Mutational analysis of a minibinder against YedF

The target is the bacterial sulfurtransferase-like selenium metabolism protein YedF.

Target sequence: MPMPDSETVLLIPRYGMGNAEPDLQLKVMSTYLKLLDENNLLPAIICFYTEGVKLTVEGSPVLDVLQSLEAKGVRIIVCVNCLTYYDLSDKFRVGIECGLTDIIEAQWHASKVLSL

Starting binder sequence: QSREEREYEYFRRLLEYFMQSREGYEYFRRNQEYYSERFLRRYRNNPRVRELYDDYMREGRRRYGD

This is the structural model for those sequences.
């Protein structure tokens, strides 16, 4: 069975990857997560905050892949205050709510932090 | 559904994954010094999550101990 890498934490603060047109940014983010899943490159924790929380709610193109990663033991934590800011709490579909303290602790205890 | 219930269901599924093999049990146990102390502190106000943790460690020792 594939196991997450206990040394690796992934941070997703945005609705996309890179600095480009929004549809390209989102396509690259979607492809990145799909390739992690397909190749079992599994972080221990994926942290969503600020605009990134929009990827964890109803309508997101990456819900299926996030659920697949979660089913392989990847923890997905999502900033609750950010969900509230965007009025998305009722639409939240993957992961577990967290505070910023939880994200800081993940960052500071990881050997490798990847921020997209 | 309450926050405590979502927490319980989330960790129930996660720990079921790690219980399916010795590798999964050893992954969680080897990280226990950090995860266990932090995890128990983080969820100290959710007794169902704490019970899940205790049951997981007891059952893992039964299945995969020594």
């Amino acid at each position: 069975m594939p196991m997450p890498d206990s040394e690796t934490v992934l941070l997703i603060p945005r609705y996309g990857m890179g600095n480009a047109e929004p549809d390209l940014q989102l396509k690259v983010m979607s492809t990145y997560l799909k390739l992690l899943d397909e190749n079992n490159l599994l972080p221990a924790i994926i942290c969503f905050y600020t605009e990134g929380v929009k990827l964890t709610v109803e309508g997101s193109p990456v819900l299926d892949v996030l659920q697949s990663l979660e089913a392989k033991g990847v923890r997905i934590i999502v900033c609750v205050n950010c969900l509230t800011y965007y009025d998305l709490s009722d639409k939240f579909r993957v992961g577990i709510e967290c505070g910023l303290t939880d994200i800081i602790e993940a960052q500071w205890h990881a050997s490798k932090v990847l921020s997209l | 559904q309450s926050r405590e219930e979502r927490e319980y269901e989330y960790f129930r599924r996660l720990l079921e994954y790690f219980m399916q093999s010795r590798e999964g049990y050893e992954y969680f146990r080897r990280n226990q010094e950090y995860y266990s102390e932090r995890f128990l502190r983080r969820y100290r106000n959710n007794p169902r999550v704490r019970e899940l943790y205790d049951d997981y460690m007891r059952e893992g020792r039964r299945r995969y101990g020594d």

All structures and changes in binding described here are computed predictions, not measurements.

(1) Leu14Lys replaces a leucine in binder helix 1 that rests against target Gly73 and Arg75. In this mutant, predicted recognition of the target is far poorer than in the starting sequence, which remains the parent. No reliable bound arrangement emerges. A likely reason is that lysine brings a positive charge close to that of Arg75.

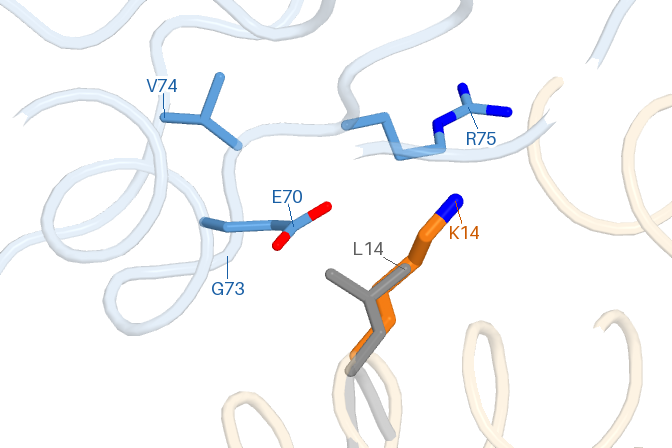
Leu14Lys overlaid on the parent pose, with the old side chain in gray, the new one in orange, and target Glu70, Gly73, Val74 and Arg75 in blue. In every panel, a dashed line is a polar contact in that particular model; the discussion ignores those that don't recur across predictions.

(2) Tyr35Val shortens a residue in binder helix 3 that lies against target Arg75. Adding this mutation should make binding about the same, and the parent sequence is kept. The valine only grazes Arg75, which suggests that the contact made by the tyrosine ring contributes little.

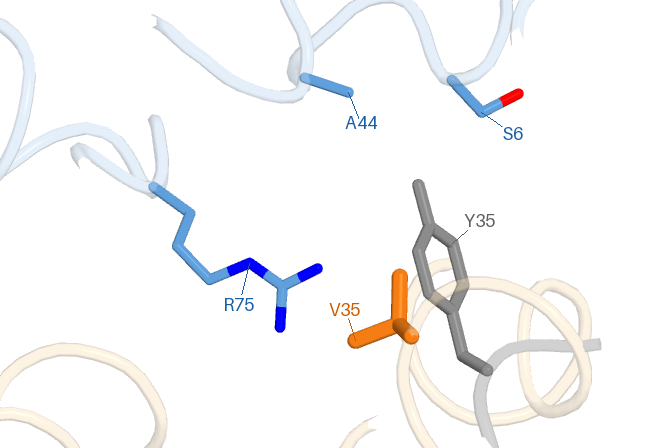
Tyr35Val, shown with target Ser6, Ala44 and Arg75.

(3) Phe11Val alters a helix 1 residue whose ring contacts target Ile96. Were the binder to take on this mutation, the predicted result would be a large loss of binding, so it is dropped. The mutant cannot be placed on the target with confidence. Valine is still hydrophobic, but it is probably too short to reach a partner from this position, and its branched side chain is less suited to a helix.

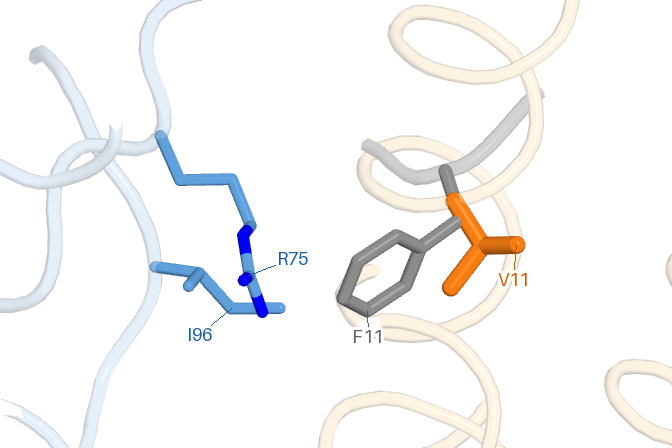
Phe11Val overlaid on the parent pose, with target Arg75 and Ile96.

(4) Leu14Gln puts a neutral amide in place of the binder leucine that contacts target Gly73 and Arg75. Following this mutation, the target is expected to be bound better than by the parent sequence. Gln14 stays against Gly73 and forms hydrogen bonds to the backbone of target Glu70 and Val74, while binder Tyr35 loses its contact with Arg75. The gain plausibly comes from pairing with exposed backbone groups, which leucine cannot do, without introducing the charge of lysine. Leu14Gln is carried forward.

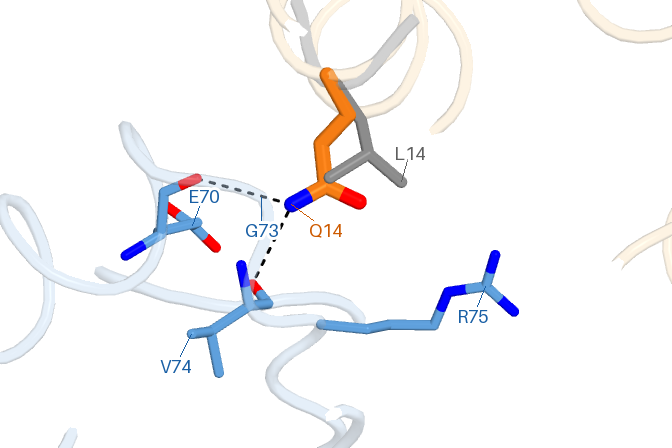
Leu14Gln, shown with target Glu70, Gly73, Val74 and Arg75.

(5) Tyr10Asn replaces a helix 1 tyrosine that lies against target Glu70, Arg75, Gly95 and Ile96 and hydrogen-bonds to Glu70 and the backbone of Ile76. In silico, the mutation should lower affinity, and it is not kept. Asn10 hardly reaches Glu70, and the binder shifts. Binder Glu7 and Phe11 leave Ile96, and binder Arg3 takes over from Arg6 in the salt bridge to target Glu97. A small polar residue apparently cannot substitute for a ring that both covers this surface and holds a hydroxyl at its far end.

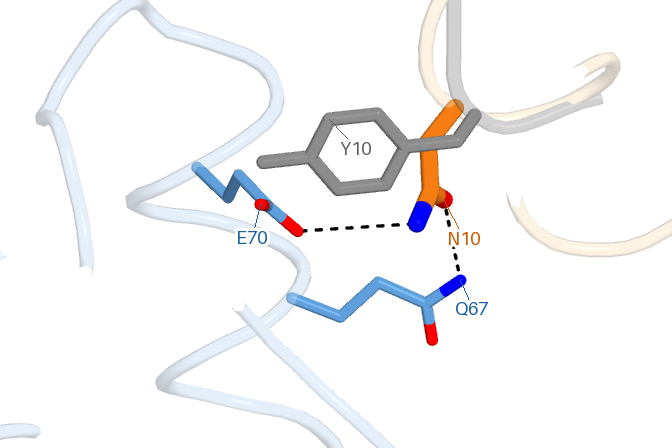
Tyr10Asn with target Gln67 and Glu70, the parent binder overlaid on the mutant pose.

(6) Phe11Glu and Phe39Met are introduced together. Binder Phe11 contacts target Ile96, whereas Phe39, in helix 3, only brushes target Arg75. In the double mutant, modelled recognition of the target is improved over the parent sequence. Glu11 forms a salt bridge with Arg75, and Met39 remains marginal. The arginines of binder helix 3 also rearrange: Arg41 pairs with target Glu105 in place of Arg38 and Arg42, Arg42 hydrogen-bonds to the backbone of target Glu97, and Arg38 replaces Arg42 near the like charge of Arg75. The Glu11 salt bridge is a plausible source of the gain, although neither mutation is seen alone. Both are carried forward.

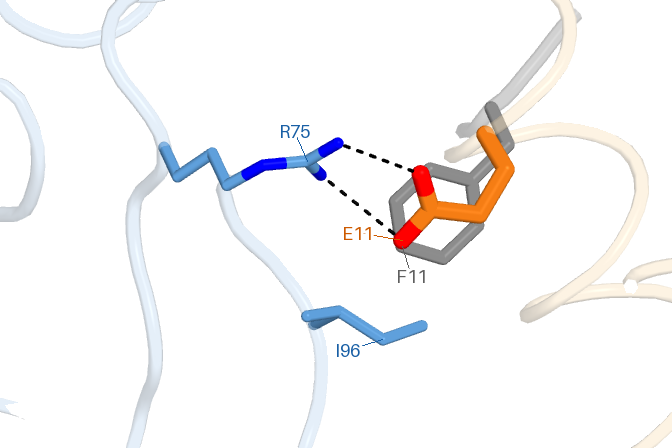
Phe11Glu, shown with target Arg75 and Ile96.

(7) Glu11Arg reverses the charge of the binder residue now paired with target Arg75. Adding this mutation is predicted to make binding much weaker, and the parent sequence stands. No dependable model of the complex is obtained. The probable cause is that an attraction to Arg75 becomes a repulsion, as also suggested for lysine at position 14, one helical turn away.

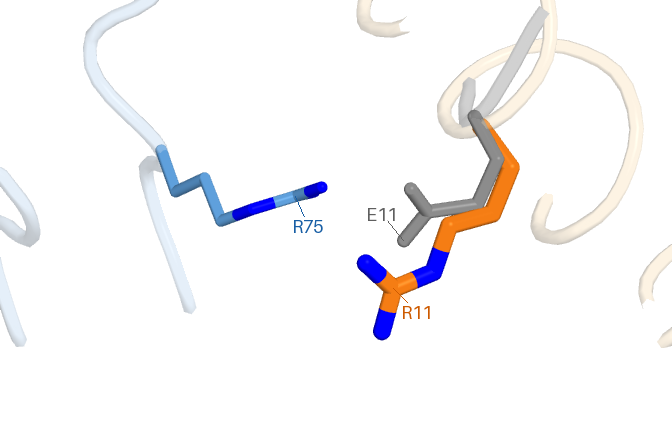
Glu11Arg overlaid on the parent pose, with target Arg75.

(8) Arg30Asp reverses a charge in binder helix 2, at a position with no stable target contact. Were the binder to take it on, the expected result would be essentially no change in binding, and Arg30 is retained. Asp30 likewise has no steady partner, although binder Tyr35 regains its contact with target Arg75. Charge seems to matter little at this position outside the interface.

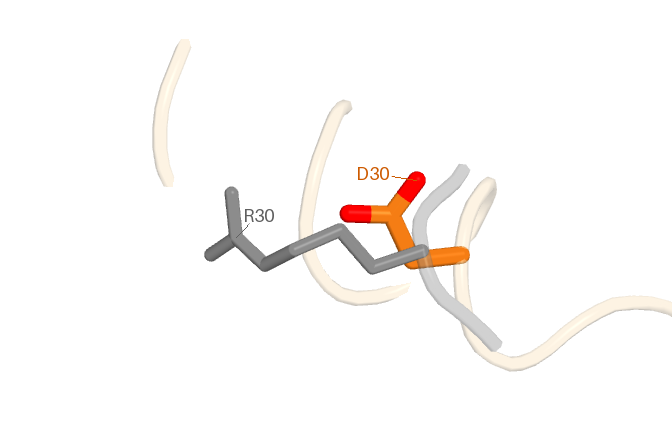
Arg30Asp, with no target residue near enough to be drawn.

(9) Gln14Glu is combined with Asn31Ala. In the parent sequence, Gln14 contacts target Gly73 and hydrogen-bonds to the backbone of Glu70, while Asn31, in a binder loop, hydrogen-bonds to target Ser6. Following these mutations, the target is predicted to be bound far worse, and neither is kept. The mutant has no well-defined position on the target. Charged glutamate has nearly the shape of glutamine but cannot donate a hydrogen bond to a backbone carbonyl, and alanine has no polar side chain to offer Ser6. Either change, or both, could account for the loss.

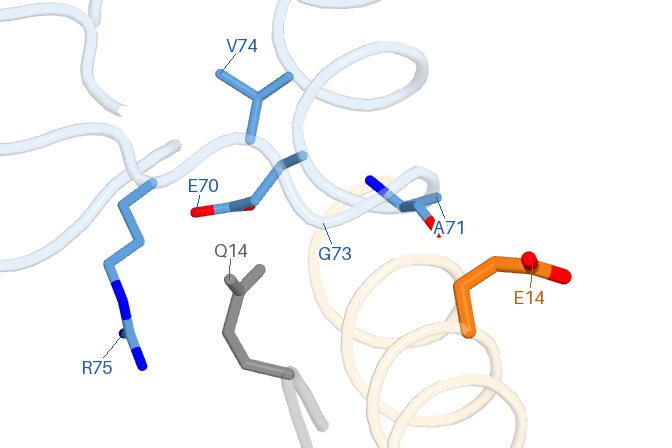
Gln14Glu overlaid on the parent pose, with target Glu70, Ala71, Gly73, Val74 and Arg75.

(10) Arg13Leu and Met39Arg change two peripheral binder residues, Arg13 in helix 1 grazing target Glu70 and Met39 in helix 3 grazing target Arg75. In silico, the pair should lower affinity, so the parent sequence is unchanged. Neither new residue makes a lasting target contact, and binder Arg38 recovers its salt bridge with target Glu105. The contacts do not clearly explain the result, though removing a positive charge near Glu70 and adding one near Arg75 could each be unfavorable.

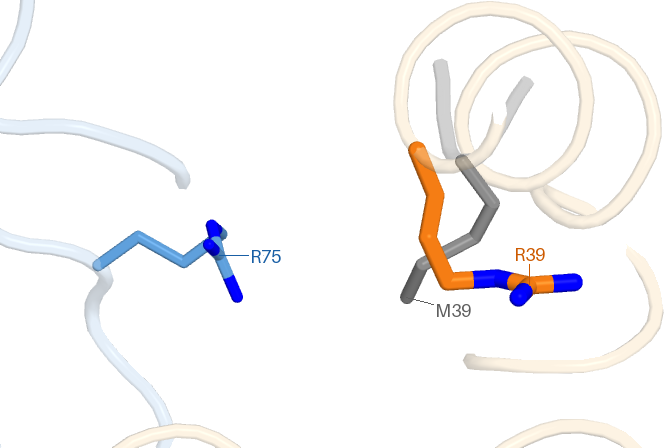
Met39Arg, shown with target Arg75.

(11) Glu4Arg in helix 1 and Gln32Glu in helix 3 affect binder positions that do not consistently touch the target. In this mutant, computed recognition of the target is better than in the parent sequence. The new side chains also make no steady contact, so the interface offers no direct explanation. Longer-range electrostatics or an effect on the binder's own fold may be involved, and the two contributions cannot be separated. Both mutations join the parent sequence.

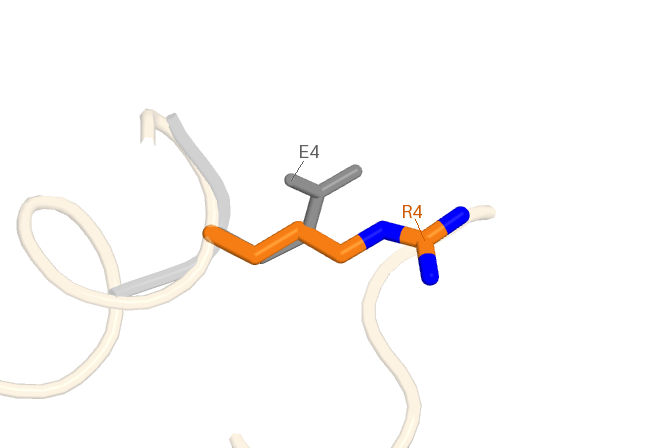
Glu4Arg, with no target residue close enough to appear.

(12) Met19Gly removes a helix 1 side chain that has no persistent contact with the target. Adding this mutation to the binder is predicted to make binding tighter, and it is carried forward. Gly19 has no target partner either, but binder Gln14 regains its hydrogen bond to the backbone of target Val74, and binder Arg38 settles against target Arg75. The effect appears indirect. Glycine may let the end of helix 1 adjust, although the contacts do not establish this.

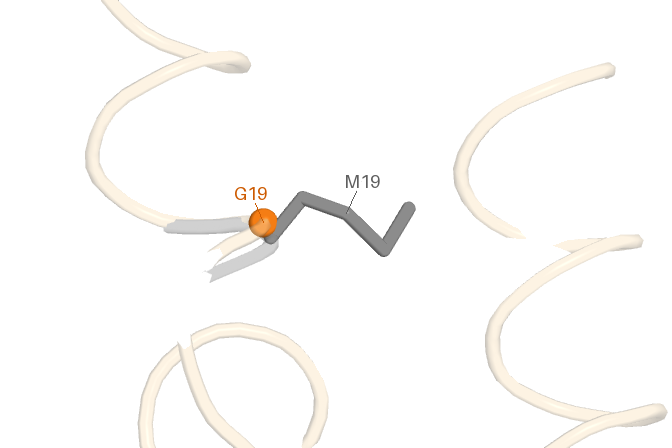
Met19Gly, with no target residue within drawing range.

(13) Tyr10Trp enlarges the binder ring that covers target Glu70, Arg75, Gly95 and Ile96 and hydrogen-bonds to Glu70 and the Ile76 backbone. Were the binder to take on this mutation, the modelled result would be a loss of binding, so tyrosine stays. Trp10 preserves the packing and the bond to Glu70 but not the bond to Ile76. Binder Gln14 also loses its bond to target Val74, and binder Arg38 no longer rests on Arg75. Aromatic bulk alone therefore seems insufficient, and the site probably favors the size of tyrosine and the placement of its hydroxyl.

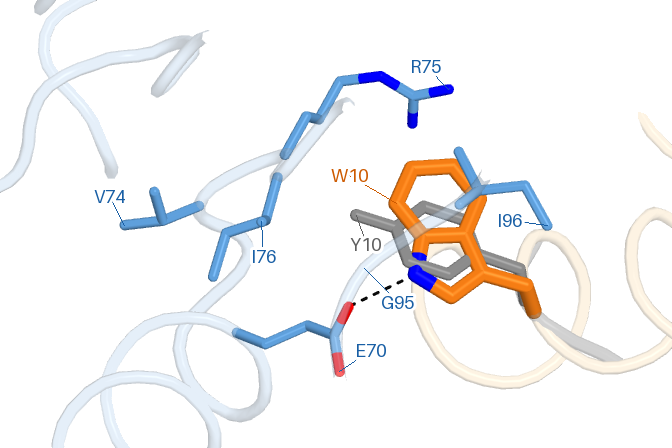
Tyr10Trp, shown with target Glu70, Val74, Arg75, Ile76, Gly95 and Ile96.

(14) Arg3Glu and Glu11Ala both fall in binder helix 1, where Arg3 lightly touches target Glu97 and Glu11 forms the salt bridge with target Arg75. Following these mutations, the target is expected to be bound far worse than by the parent sequence, and both are discarded. The binder adopts a different pose, in which neither new residue holds a target contact. Loss of the salt bridge is a likely contributor, consistent with the other mutants at position 11, but repulsion between binder Glu3 and target Glu97 may share responsibility.

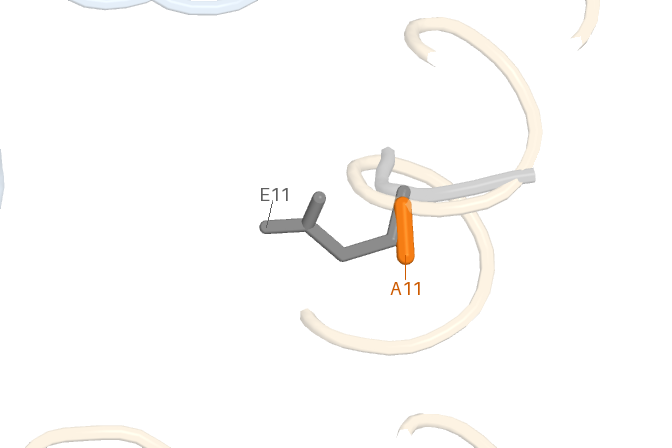
Glu11Ala, with the parent binder overlaid on the mutant pose and no target residue near enough to be drawn.

(15) Tyr10Ala removes both the ring that spans target Glu70, Arg75, Gly95 and Ile96 and the hydroxyl that bonds to Glu70 and Ile76. In silico, the mutation should lower affinity sharply, and it is not adopted. Ala10 scarcely meets Glu70, and the binder shifts. Binder Glu7 leaves Ile96 and binder Asn31 loses a hydrogen bond to target His109. New contacts, including binder Tyr27 with target Met3 and binder Tyr35 with target Ile45, evidently do not compensate. As with asparagine, the shift suggests that Tyr10 helps fix the position of the whole binder.

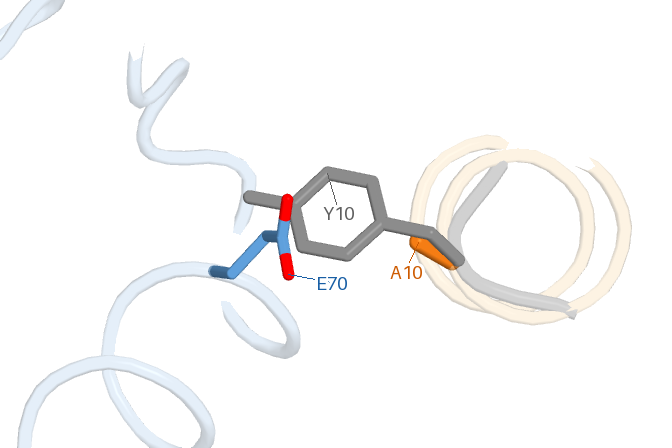
Tyr10Ala with target Glu70, the parent binder overlaid on the mutant pose.

(16) Tyr10Leu and Tyr17Arg replace two tyrosines on the same face of binder helix 1. Tyr10 occupies the site between target Glu70 and Ile96, while Tyr17 lies against target Met1, Met3, Ala71, Lys72 and Gly73 and hydrogen-bonds to the backbone of Pro2. In this mutant, predicted recognition of the target is far poorer, and the parent sequence is retained. No bound arrangement can be assigned with confidence. Leucine lacks the hydroxyl used at position 10, and arginine would bring a positive charge to a largely nonpolar patch beside Lys72. Because single mutations of Tyr10 are already unfavorable, the cost of Tyr17Arg itself is unknown.

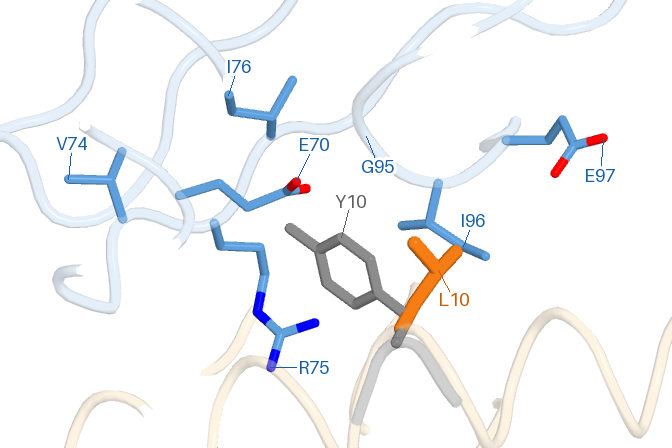
Tyr10Leu overlaid on the parent pose, with target Glu70, Val74, Arg75, Ile76, Gly95, Ile96 and Glu97.

The best design overall is mutant 12, which carries Glu4Arg, Phe11Glu, Leu14Gln, Met19Gly, Gln32Glu and Phe39Met. It is predicted to bind far better than the starting sequence, and its interface is modelled with confidence.

Final binder sequence: QSRREREYEYERRQLEYFGQSREGYEYFRRNEEYYSERMLRRYRNNPRVRELYDDYMREGRRRYGD

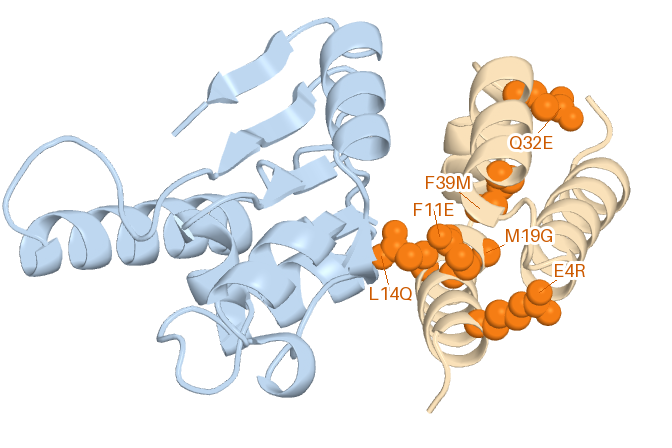
The final complex, with the target in pale blue, the binder in pale orange and the side chains that differ from the start as orange spheres.

The predictions favor a binder whose first helix presents three particular side chains to the target surface around Glu70, Arg75 and Ile96. At position 10, tyrosine does best among the residues tried, combining ring packing with hydrogen bonds to target Glu70 and the Ile76 backbone. At position 11, the favored designs carry glutamate paired with target Arg75. At position 14, neutral glutamine is preferred, probably because it bonds to the backbone of target Glu70 and Val74.

Around this core, the aromatic binder residues Tyr17, Phe18 and Tyr27 cover the target's N-terminal segment, and binder Arg6, Arg41 and Arg42 pair with target Glu97, Glu105 and Asp102, respectively, although none of these is mutated alone. Binder positions 30 and 35 tolerate the changes tried, and predicted gains also arise outside the interface, from Met19Gly and from Glu4Arg with Gln32Glu. The predictions disfavor a positive charge at position 11 or 14, a short nonpolar residue at position 11, and both smaller and larger replacements for Tyr10. Glutamate at position 14 and arginine at position 39 are also suspect, though each appears only alongside a second mutation.